A binder to this site on the PilT protein domain protein from Virgisporangium ochraceum had to cover a hydrophobic patch while accommodating the acidic side chains beside it. Carboxylates are costly to bury without hydrogen-bond donors or opposite charges, and so are the backbone polar groups exposed along a neighboring strand.

Target sequence: MSVLVLDTSAIVAFTQGSVDVGEPIAEVRDSGGTILVPVVCVVEAARTVDAAMLHLLTEHPACELVPLTGNEWPMAATTTLMLGRLDLATSLMAAASRGGFVLTGEPLAYGALGEDVVISLGA

Starting nanobody (VHH): QVQLVESGGGLVQAGGSLRLSCAASGRTSSINGMGWFRQAPGKEREFVAAIQRLDDSTYYADSVKGRFTISRDNAKNTVYLQMNSLKPEDTAVYYCAAAEKFSRGIDRLEKYAYWGQGTQVTVSS

Structure prediction before any mutation:
Amino acid sequence: MSVLVLDTSAIVAFTQGSVDVGEPIAEVRDSGGTILVPVVCVVEAARTVDAAMLHLLTEHPACELVPLTGNEWPMAATTTLMLGRLDLATSLMAAASRGGFVLTGEPLAYGALGEDVVISLGA
Amino acid sequence: QVQLVESGGGLVQAGGSLRLSCAASGRTSSINGMGWFRQAPGKEREFVAAIQRLDDSTYYADSVKGRFTISRDNAKNTVYLQMNSLKPEDTAVYYCAAAEKFSRGIDRLEKYAYWGQGTQVTVSS
Repeated sequence: MSVLVLDTSAIVAFTQGSVDVGEPIAEVRDSGGTILVPVVCVVEAARTVDAAMLHLLTEHPACELVPLTGNEWPMAATTTLMLGRLDLATSLMAAASRGGFVLTGEPLAYGALGEDVVISLGA
Repeated sequence: QVQLVESGGGLVQAGGSLRLSCAASGRTSSINGMGWFRQAPGKEREFVAAIQRLDDSTYYADSVKGRFTISRDNAKNTVYLQMNSLKPEDTAVYYCAAAEKFSRGIDRLEKYAYWGQGTQVTVSS
């Protein structure tokens, strides 16, 4: 059972109609898996993407919004120090907690922490 | 900066079995899919089988379904091709290949960025 996390870059690519996002999403949905959408990544994407487009993703039944909860602050703080960005940190945390992969257009931003957990959208 | 090394090829009688291995080294965290292609003399390279990391989904050419099985060692970036019920038509150089992106069209050559040097499989009648 697949779990796929969409980080900020994947969310933006989704709203732009990217085939490289659409194909893994379709595979996960067709196999009965779950698409995780970290709320922090949605907030970051909303700085440049229309809310109407984001609602198409966040309201879809196959998608599960993942909040940053209060008890997660120590791990989020540590991971953000290592990565430099809270949105990337929440993506890794969601994948780790649910046993999934992070779909991303910026795989190098995850450094060593992304080893074996990120799936690239490509260059 | 991914290197692929195949092993396990050889000569076998029709009806026999072989197991091919492909070990990936280098920047293996960038690999999502691994697969096998084959090329007989004078023919174009053709898809045999692939497995992708996202969901361990497997894909097979129609000519090998039911006879060949692709699998992956979860602890290592190594894939195997178990070839049973071999036929003379299976004679070819078998190439391991690796793709960086997930694709539902993983049977297409252009999806693969990295290639091994190939291993010969010869099936005698």

Residues are numbered sequentially along each chain, not by an antibody scheme. All structures and outcomes described here were computed, and none was measured in an experiment.

At the start, binder L54 in CDR2 rested on target P24, V28 and I119, and binder R53 lay against target F101. In CDR3, F102 covered target E23, P24 and E27, while binder K101 and R104 formed salt bridges. Each trial mutated the template, meaning the best design up to that point.

## Trial 1: position 27

The CDR1 mutation R27→K left predicted binding essentially unchanged and was not kept. The arginine had only grazed target L108, and the lysine made no lasting contact, as fits a position on the rim of the interface.

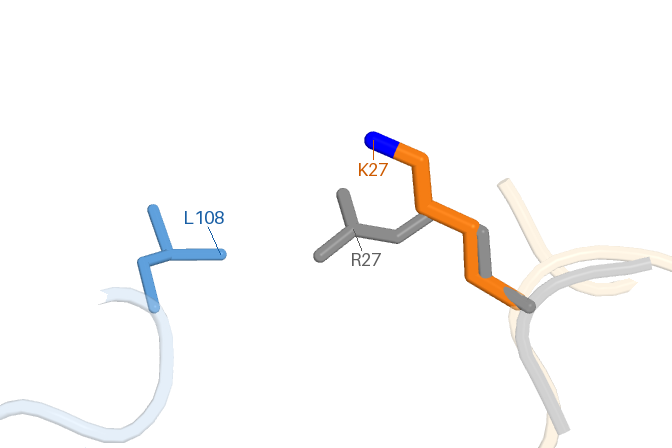
Binder R27→K near target L108, with the old side chain in gray, the new one in orange and the target in blue. In every panel, a dashed line is a polar contact in that particular model; some don't hold up in repeat predictions, and the text doesn't count them.

## Trial 2: position 54

L54→H in CDR2 was predicted to diminish binding sharply. The leucine had sat among target P24, V28 and I119, whereas the variant could not be placed reliably. A polar imidazole was probably a poor match for this nonpolar surface.

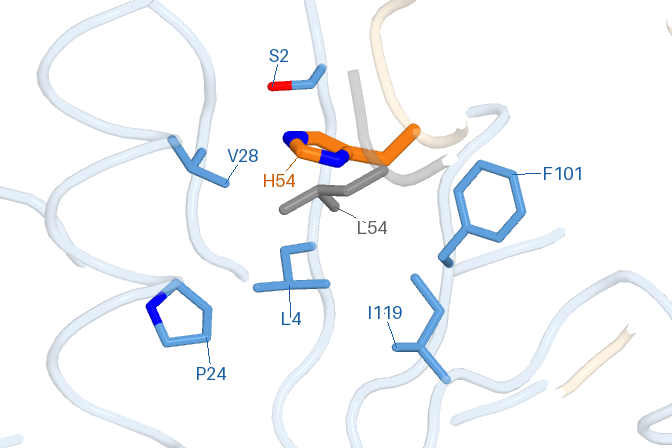
Binder L54→H with target L4, P24, V28, F101 and I119.

## Trial 3: position 55

D55→T in CDR2 was predicted to boost binding. The aspartate had held a negative charge against target E27. Threonine stayed in contact with that glutamate and hydrogen-bonded to it, which likely replaced a repulsion with an attraction. Binder Y59 also gained a hydrogen bond to target E27, and binder L54 reached target F101. This variant became the template.

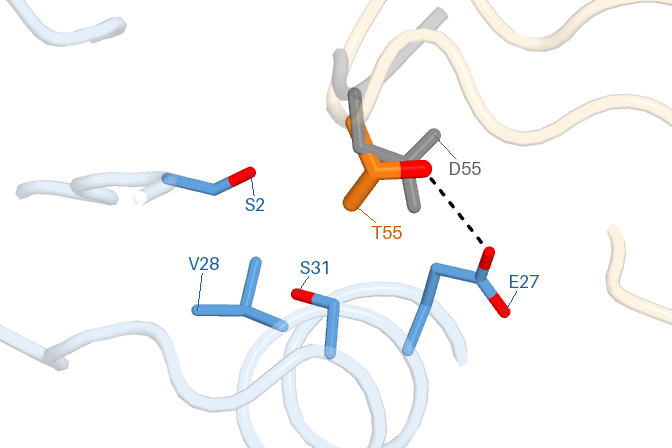
Binder D55→T beside target E27, V28 and S31.

## Trial 4: positions 53, 57 and 104

Together, R53→L, S57→Y and R104→H greatly diminished predicted binding. In the template, R53 contacted target F101 and the V118 backbone, binder S57 hydrogen-bonded to target E27, and binder R104 formed salt bridges with target E27 and D30. No dependable complex emerged for the variant. Losing two arginines near an acidic surface was a plausible cause, but the effects could not be separated.

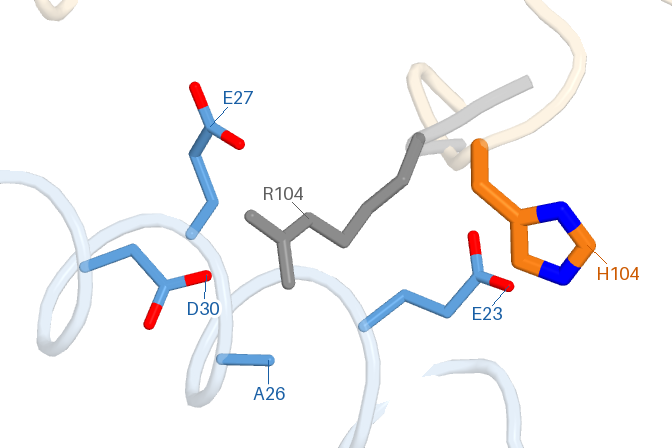
Binder R104→H, overlaid on the template's pose, with target E23, A26, E27 and D30.

## Trial 5: position 102

The CDR3 mutation F102→Y was predicted to diminish binding. Phenylalanine had covered target E23, P24 and E27. With tyrosine the nanobody docked differently, and the residue left E23, reached target S2, L4, V28 and I119, and hydrogen-bonded to E27 and the V3 backbone. These added contacts did not explain the loss, which may have arisen from the changed orientation.

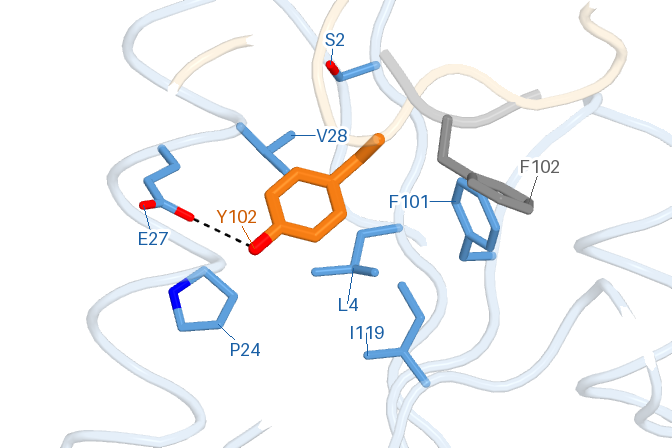
Binder F102→Y, with the old binder overlaid on the new pose, among target S2, L4, P24, E27, V28 and I119.

## Trial 6: position 104

R104→S in CDR3 diminished predicted binding. The arginine had lain along target E23 and A26 and paired with E27 and D30, while serine merely brushed E23. New contacts elsewhere, including a hydrogen bond from binder N32 to the target S120 backbone, apparently did not make up for the lost reach and charge.

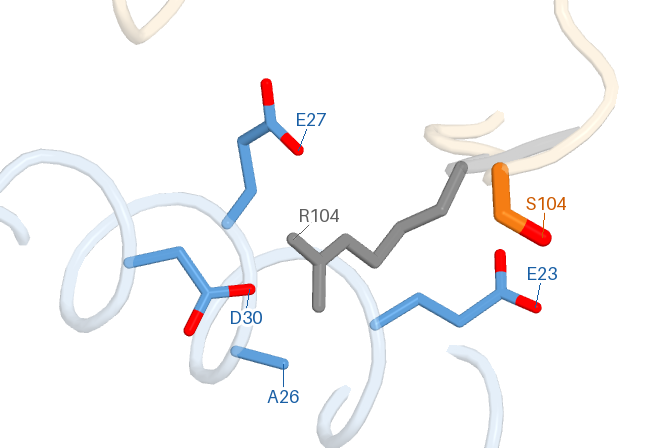
Binder R104→S facing target E23, A26, E27 and D30.

## Trial 7: position 52

With Q52→R in CDR2, binding was predicted to diminish. The glutamine had scarcely reached target E27, and the arginine formed a salt bridge with it. However, binder Y59 lost its hydrogen bond to that glutamate, and binder K101 and R104 lost their packing against target D20 and A26, respectively. The new ion pair may have cost more in this setting than it supplied.

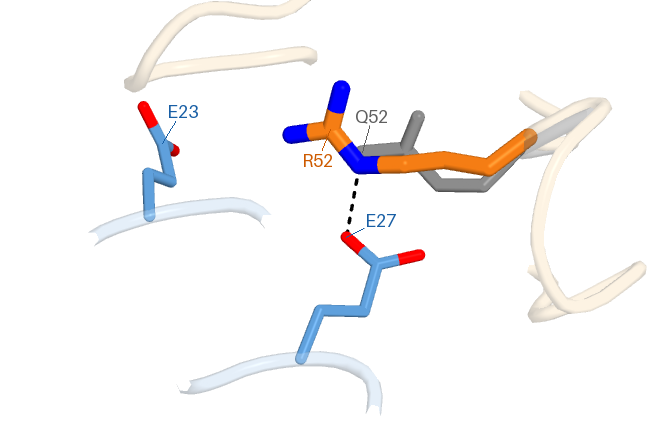
Binder Q52→R near target E23 and E27.

## Trial 8: positions 29, 53 and 59

The combination of S29→D, R53→G and Y59→K was predicted to diminish binding severely. The original residues had contacted target E115, target F101 and V118, and target E27, respectively, and the variant had no well-defined placement. Aspartate could have repelled E115, and glycine offered no side chain to cover F101, but neither explanation was tested alone.

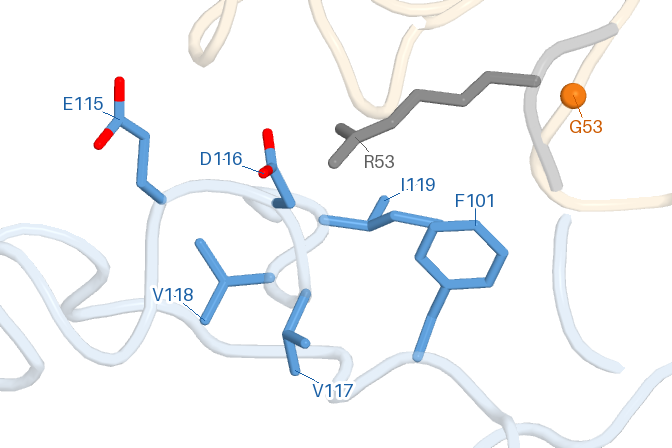
Binder R53→G, overlaid on the template's pose, with target F101 and E115 through I119.

## Trial 9: positions 29, 57 and 101

Predicted binding diminished steeply with S29→D, S57→I and K101→H. Binder S29 had adjoined target E115, binder S57 had hydrogen-bonded to target E27, and binder K101 had paired with target D20. The new geometry was uncertain, although each mutation plausibly suited an acidic partner less well, by adding a like charge, removing a donor or giving up a positive charge.

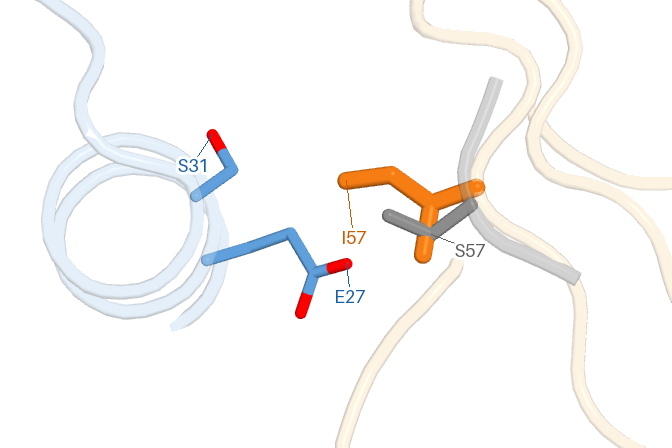
Binder S57→I, overlaid on the template's pose, beside target E27 and S31.

## Trial 10: positions 32, 59 and 102

N32→S, Y59→D and F102→P were jointly predicted to diminish binding by a wide margin. Binder N32 had only skimmed target I119 and S120, but binder Y59 and F102 had both engaged target E27. The variant yielded no trustworthy arrangement. A carboxylate near E27 and the loss of the aromatic cover over target P24 were both possible causes.

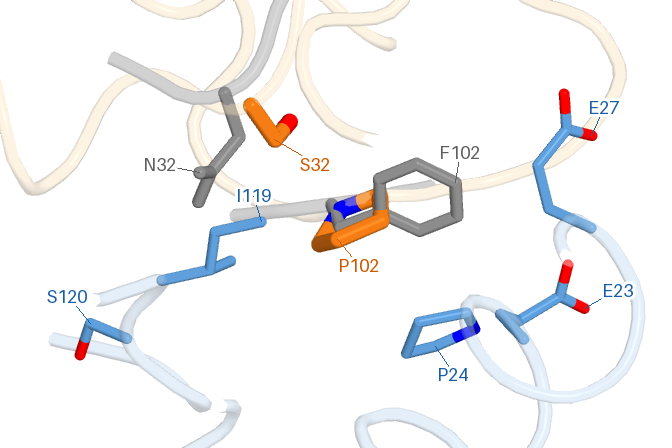
Binder F102→P and N32→S with target E23, P24, E27, I119 and S120.

## Trial 11: position 105

G105→E in CDR3 was predicted to boost binding. Neither residue made a persistent contact with the target, so the contacts did not explain the gain, though replacing a flexible glycine might have steadied the loop. E105 joined T55 in the template.

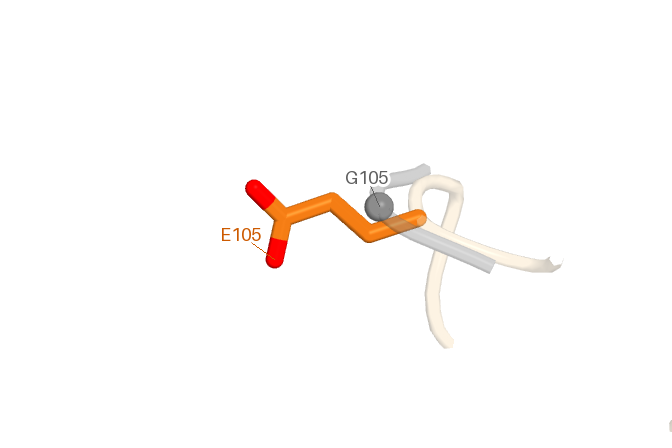
Binder G105→E, with no target residue close enough to be drawn.

## Trial 12: positions 52, 102 and 104

Combining Q52→R, F102→Y and R104→S diminished predicted binding. Binder R52 formed a salt bridge with target E27, while binder Y102 hydrogen-bonded to that glutamate and made backbone hydrogen bonds with target S120 and G122. Meanwhile, the salt bridges of binder R104 and K101 disappeared, and these losses may have outweighed the gains.

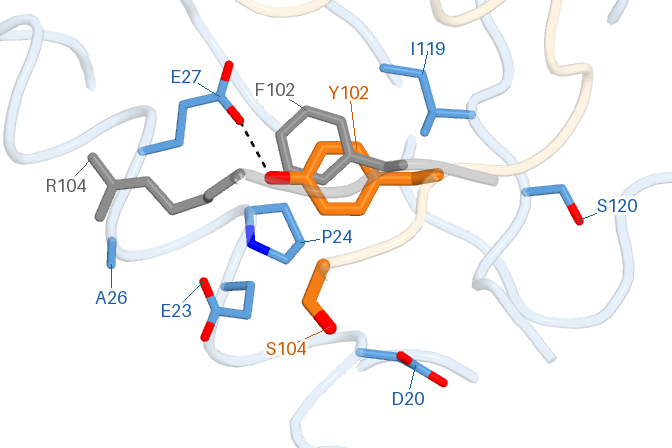
Binder F102→Y and R104→S with target D20, E23, P24, E27, I119 and S120.

## Trial 13: positions 54, 103 and 104

The set L54→W, S103→H and R104→K was predicted to diminish binding greatly. Binder L54 had fitted against target P24, V28 and F101, binder S103 had lightly touched target E23, and binder R104 had bridged target E27 and D30. Tryptophan may have been too bulky, and lysine less able to span two carboxylates, but without a reliable structure both ideas remained tentative.

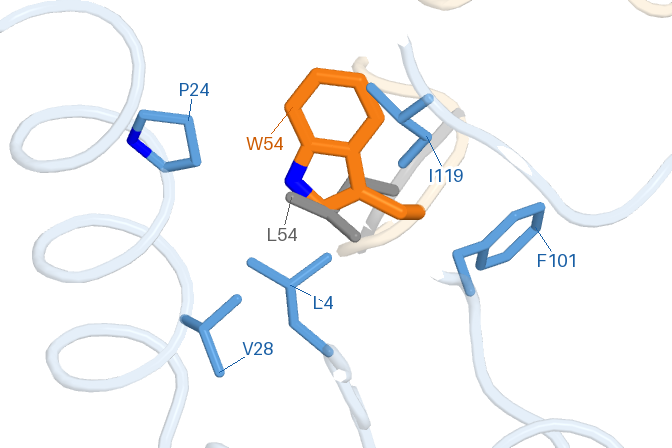
Binder L54→W among target L4, P24, V28, F101 and I119.

## Trial 14: position 104

R104→S, now on the template containing E105, was predicted to diminish binding strongly. Serine kept the backbone hydrogen bond to target E23 but lost the packing and the salt bridges to E27 and D30. As in trial 6, the value of this position appeared to lie in its long, cationic side chain.

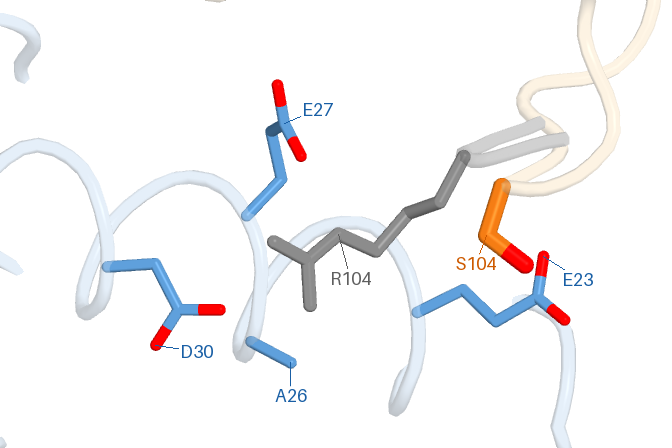
Binder R104→S alongside target E23, A26, E27 and D30.

## Trial 15: position 55

The reversion T55→D diminished predicted binding. Threonine had hydrogen-bonded to target E27 and touched V28 and S31. Aspartate gave up those interactions and again placed a like charge beside E27, supporting the interpretation of trial 3.

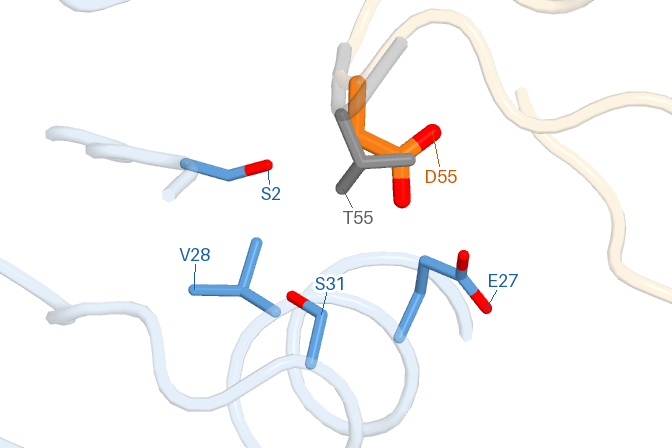
Binder T55→D beside target E27, V28 and S31.

## Trial 16: positions 31, 52 and 102

Together, I31→G, Q52→R and F102→Y were predicted to boost binding greatly. The nanobody shifted on the target. Binder R52 formed a salt bridge with target E27, and binder Y102 lay over target E23, P24 and I119, hydrogen-bonding to E27 and, backbone to backbone, to S120. Binder G31 only grazed target I119, where isoleucine had made no stable contact. Its CDR1 neighbors engaged, however, with T28 against target D116, S30 bonded to the target S120 backbone and N32 bonded to target E27. Binder S29 and Y59 released their partners.

Glycine may have let CDR1 settle into an arrangement that suited R52 and Y102, each of which had diminished predicted binding alone on an earlier template. Yet I31→G was never tested singly, and trial 12 also differed by lacking R104, so the gain belonged to the combination. All three mutations entered the template.

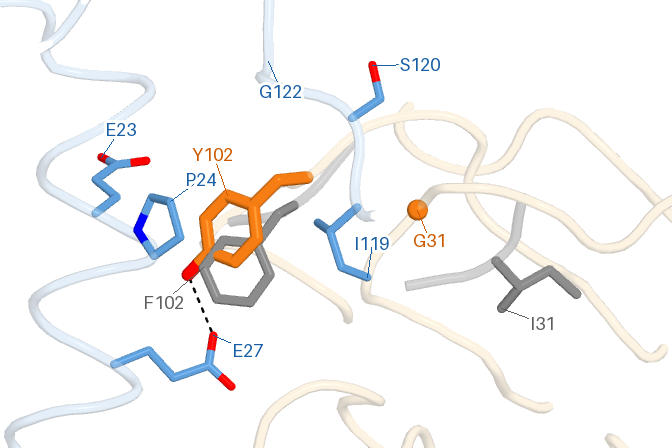
Binder F102→Y and I31→G with target E23, P24, E27, I119, S120 and G122.

## Trial 17: position 102

Y102→R was predicted to diminish binding sharply. The arginine formed salt bridges with target E23 and E27 and still contacted P24, I119 and the S120 backbone. However, binder N32 lost its hydrogen bond to target E27, and binder R52 and R53 lost packing. An aromatic ring probably filled this space better than another flexible cation competing for the same glutamate.

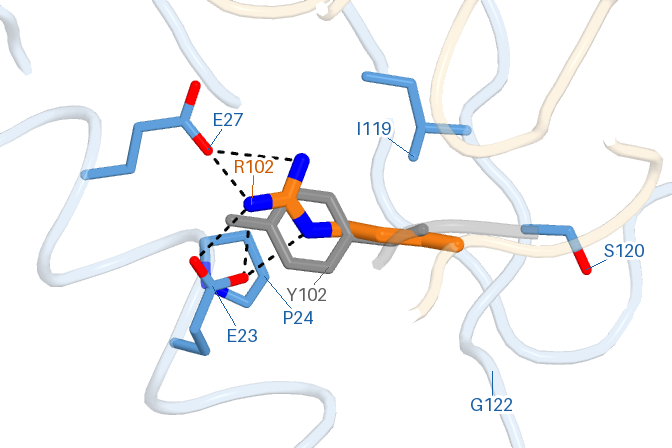
Binder Y102→R with target E23, P24, E27, I119, S120 and G122.

## Trial 18: positions 28, 32 and 102

With T28→N, N32→T and Y102→E, predicted binding diminished drastically. Binder T28 had hydrogen-bonded to the target D116 backbone, and binder N32 and Y102 to target E27. The variant could not be positioned with confidence. Repulsion between the new glutamate and target E23 and E27 was a likely contributor, although the CDR1 mutations could also have mattered.

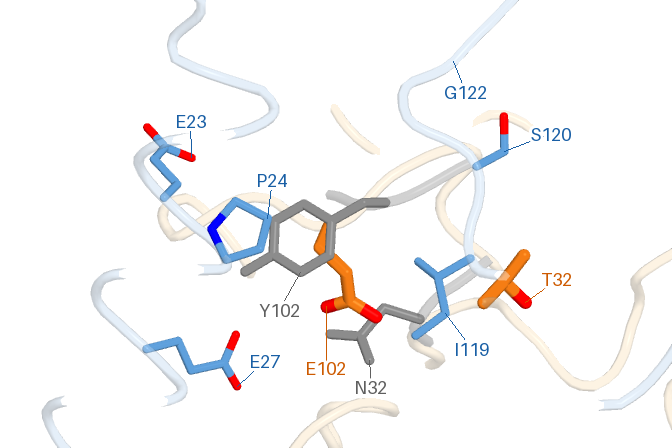
Binder Y102→E and N32→T with target E23, P24, E27, I119 and S120.

## The resulting design

The best design was that of trial 16, carrying I31→G, Q52→R, D55→T, F102→Y and G105→E. Its interface was modelled with confidence, and it was predicted to bind far better than the starting nanobody.

Final sequence: QVQLVESGGGLVQAGGSLRLSCAASGRTSSGNGMGWFRQAPGKEREFVAAIRRLTDSTYYADSVKGRFTISRDNAKNTVYLQMNSLKPEDTAVYYCAAAEKYSREIDRLEKYAYWGQGTQVTVSS

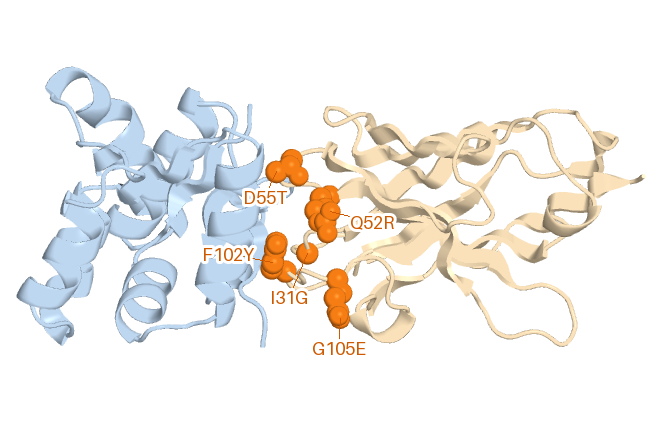
The whole final complex, with the target in pale blue, the binder in pale orange and the side chains that differ from the start as orange spheres.

## What the target favored

The predictions favored a medium-sized aliphatic residue at binder position 54, where leucine covered target P24, V28, F101 and I119, with binder R53 packed alongside. At binder position 102 they favored an aromatic ring over target E23 and P24, with tyrosine preferred only in the company of G31 and R52. That combination also brought backbone hydrogen bonds from binder S30 and Y102 to target S120.

Target E27 was the polar center of the site and was best served by a group of donors, namely binder N32, R52, T55 and Y102. Arginine was favored over serine at binder position 104 in both earlier templates, although in the final complex it only rested against target E23. Glutamate was favored at binder position 105, outside the contact surface.

The predictions disfavored aspartate at binder position 55, histidine at 54 and arginine at 102, as well as every combination that introduced an acid facing a target carboxylate. An extra salt bridge was not enough on this acidic surface, and positive charge appeared useful only where the surrounding packing and hydrogen bonds could accommodate it.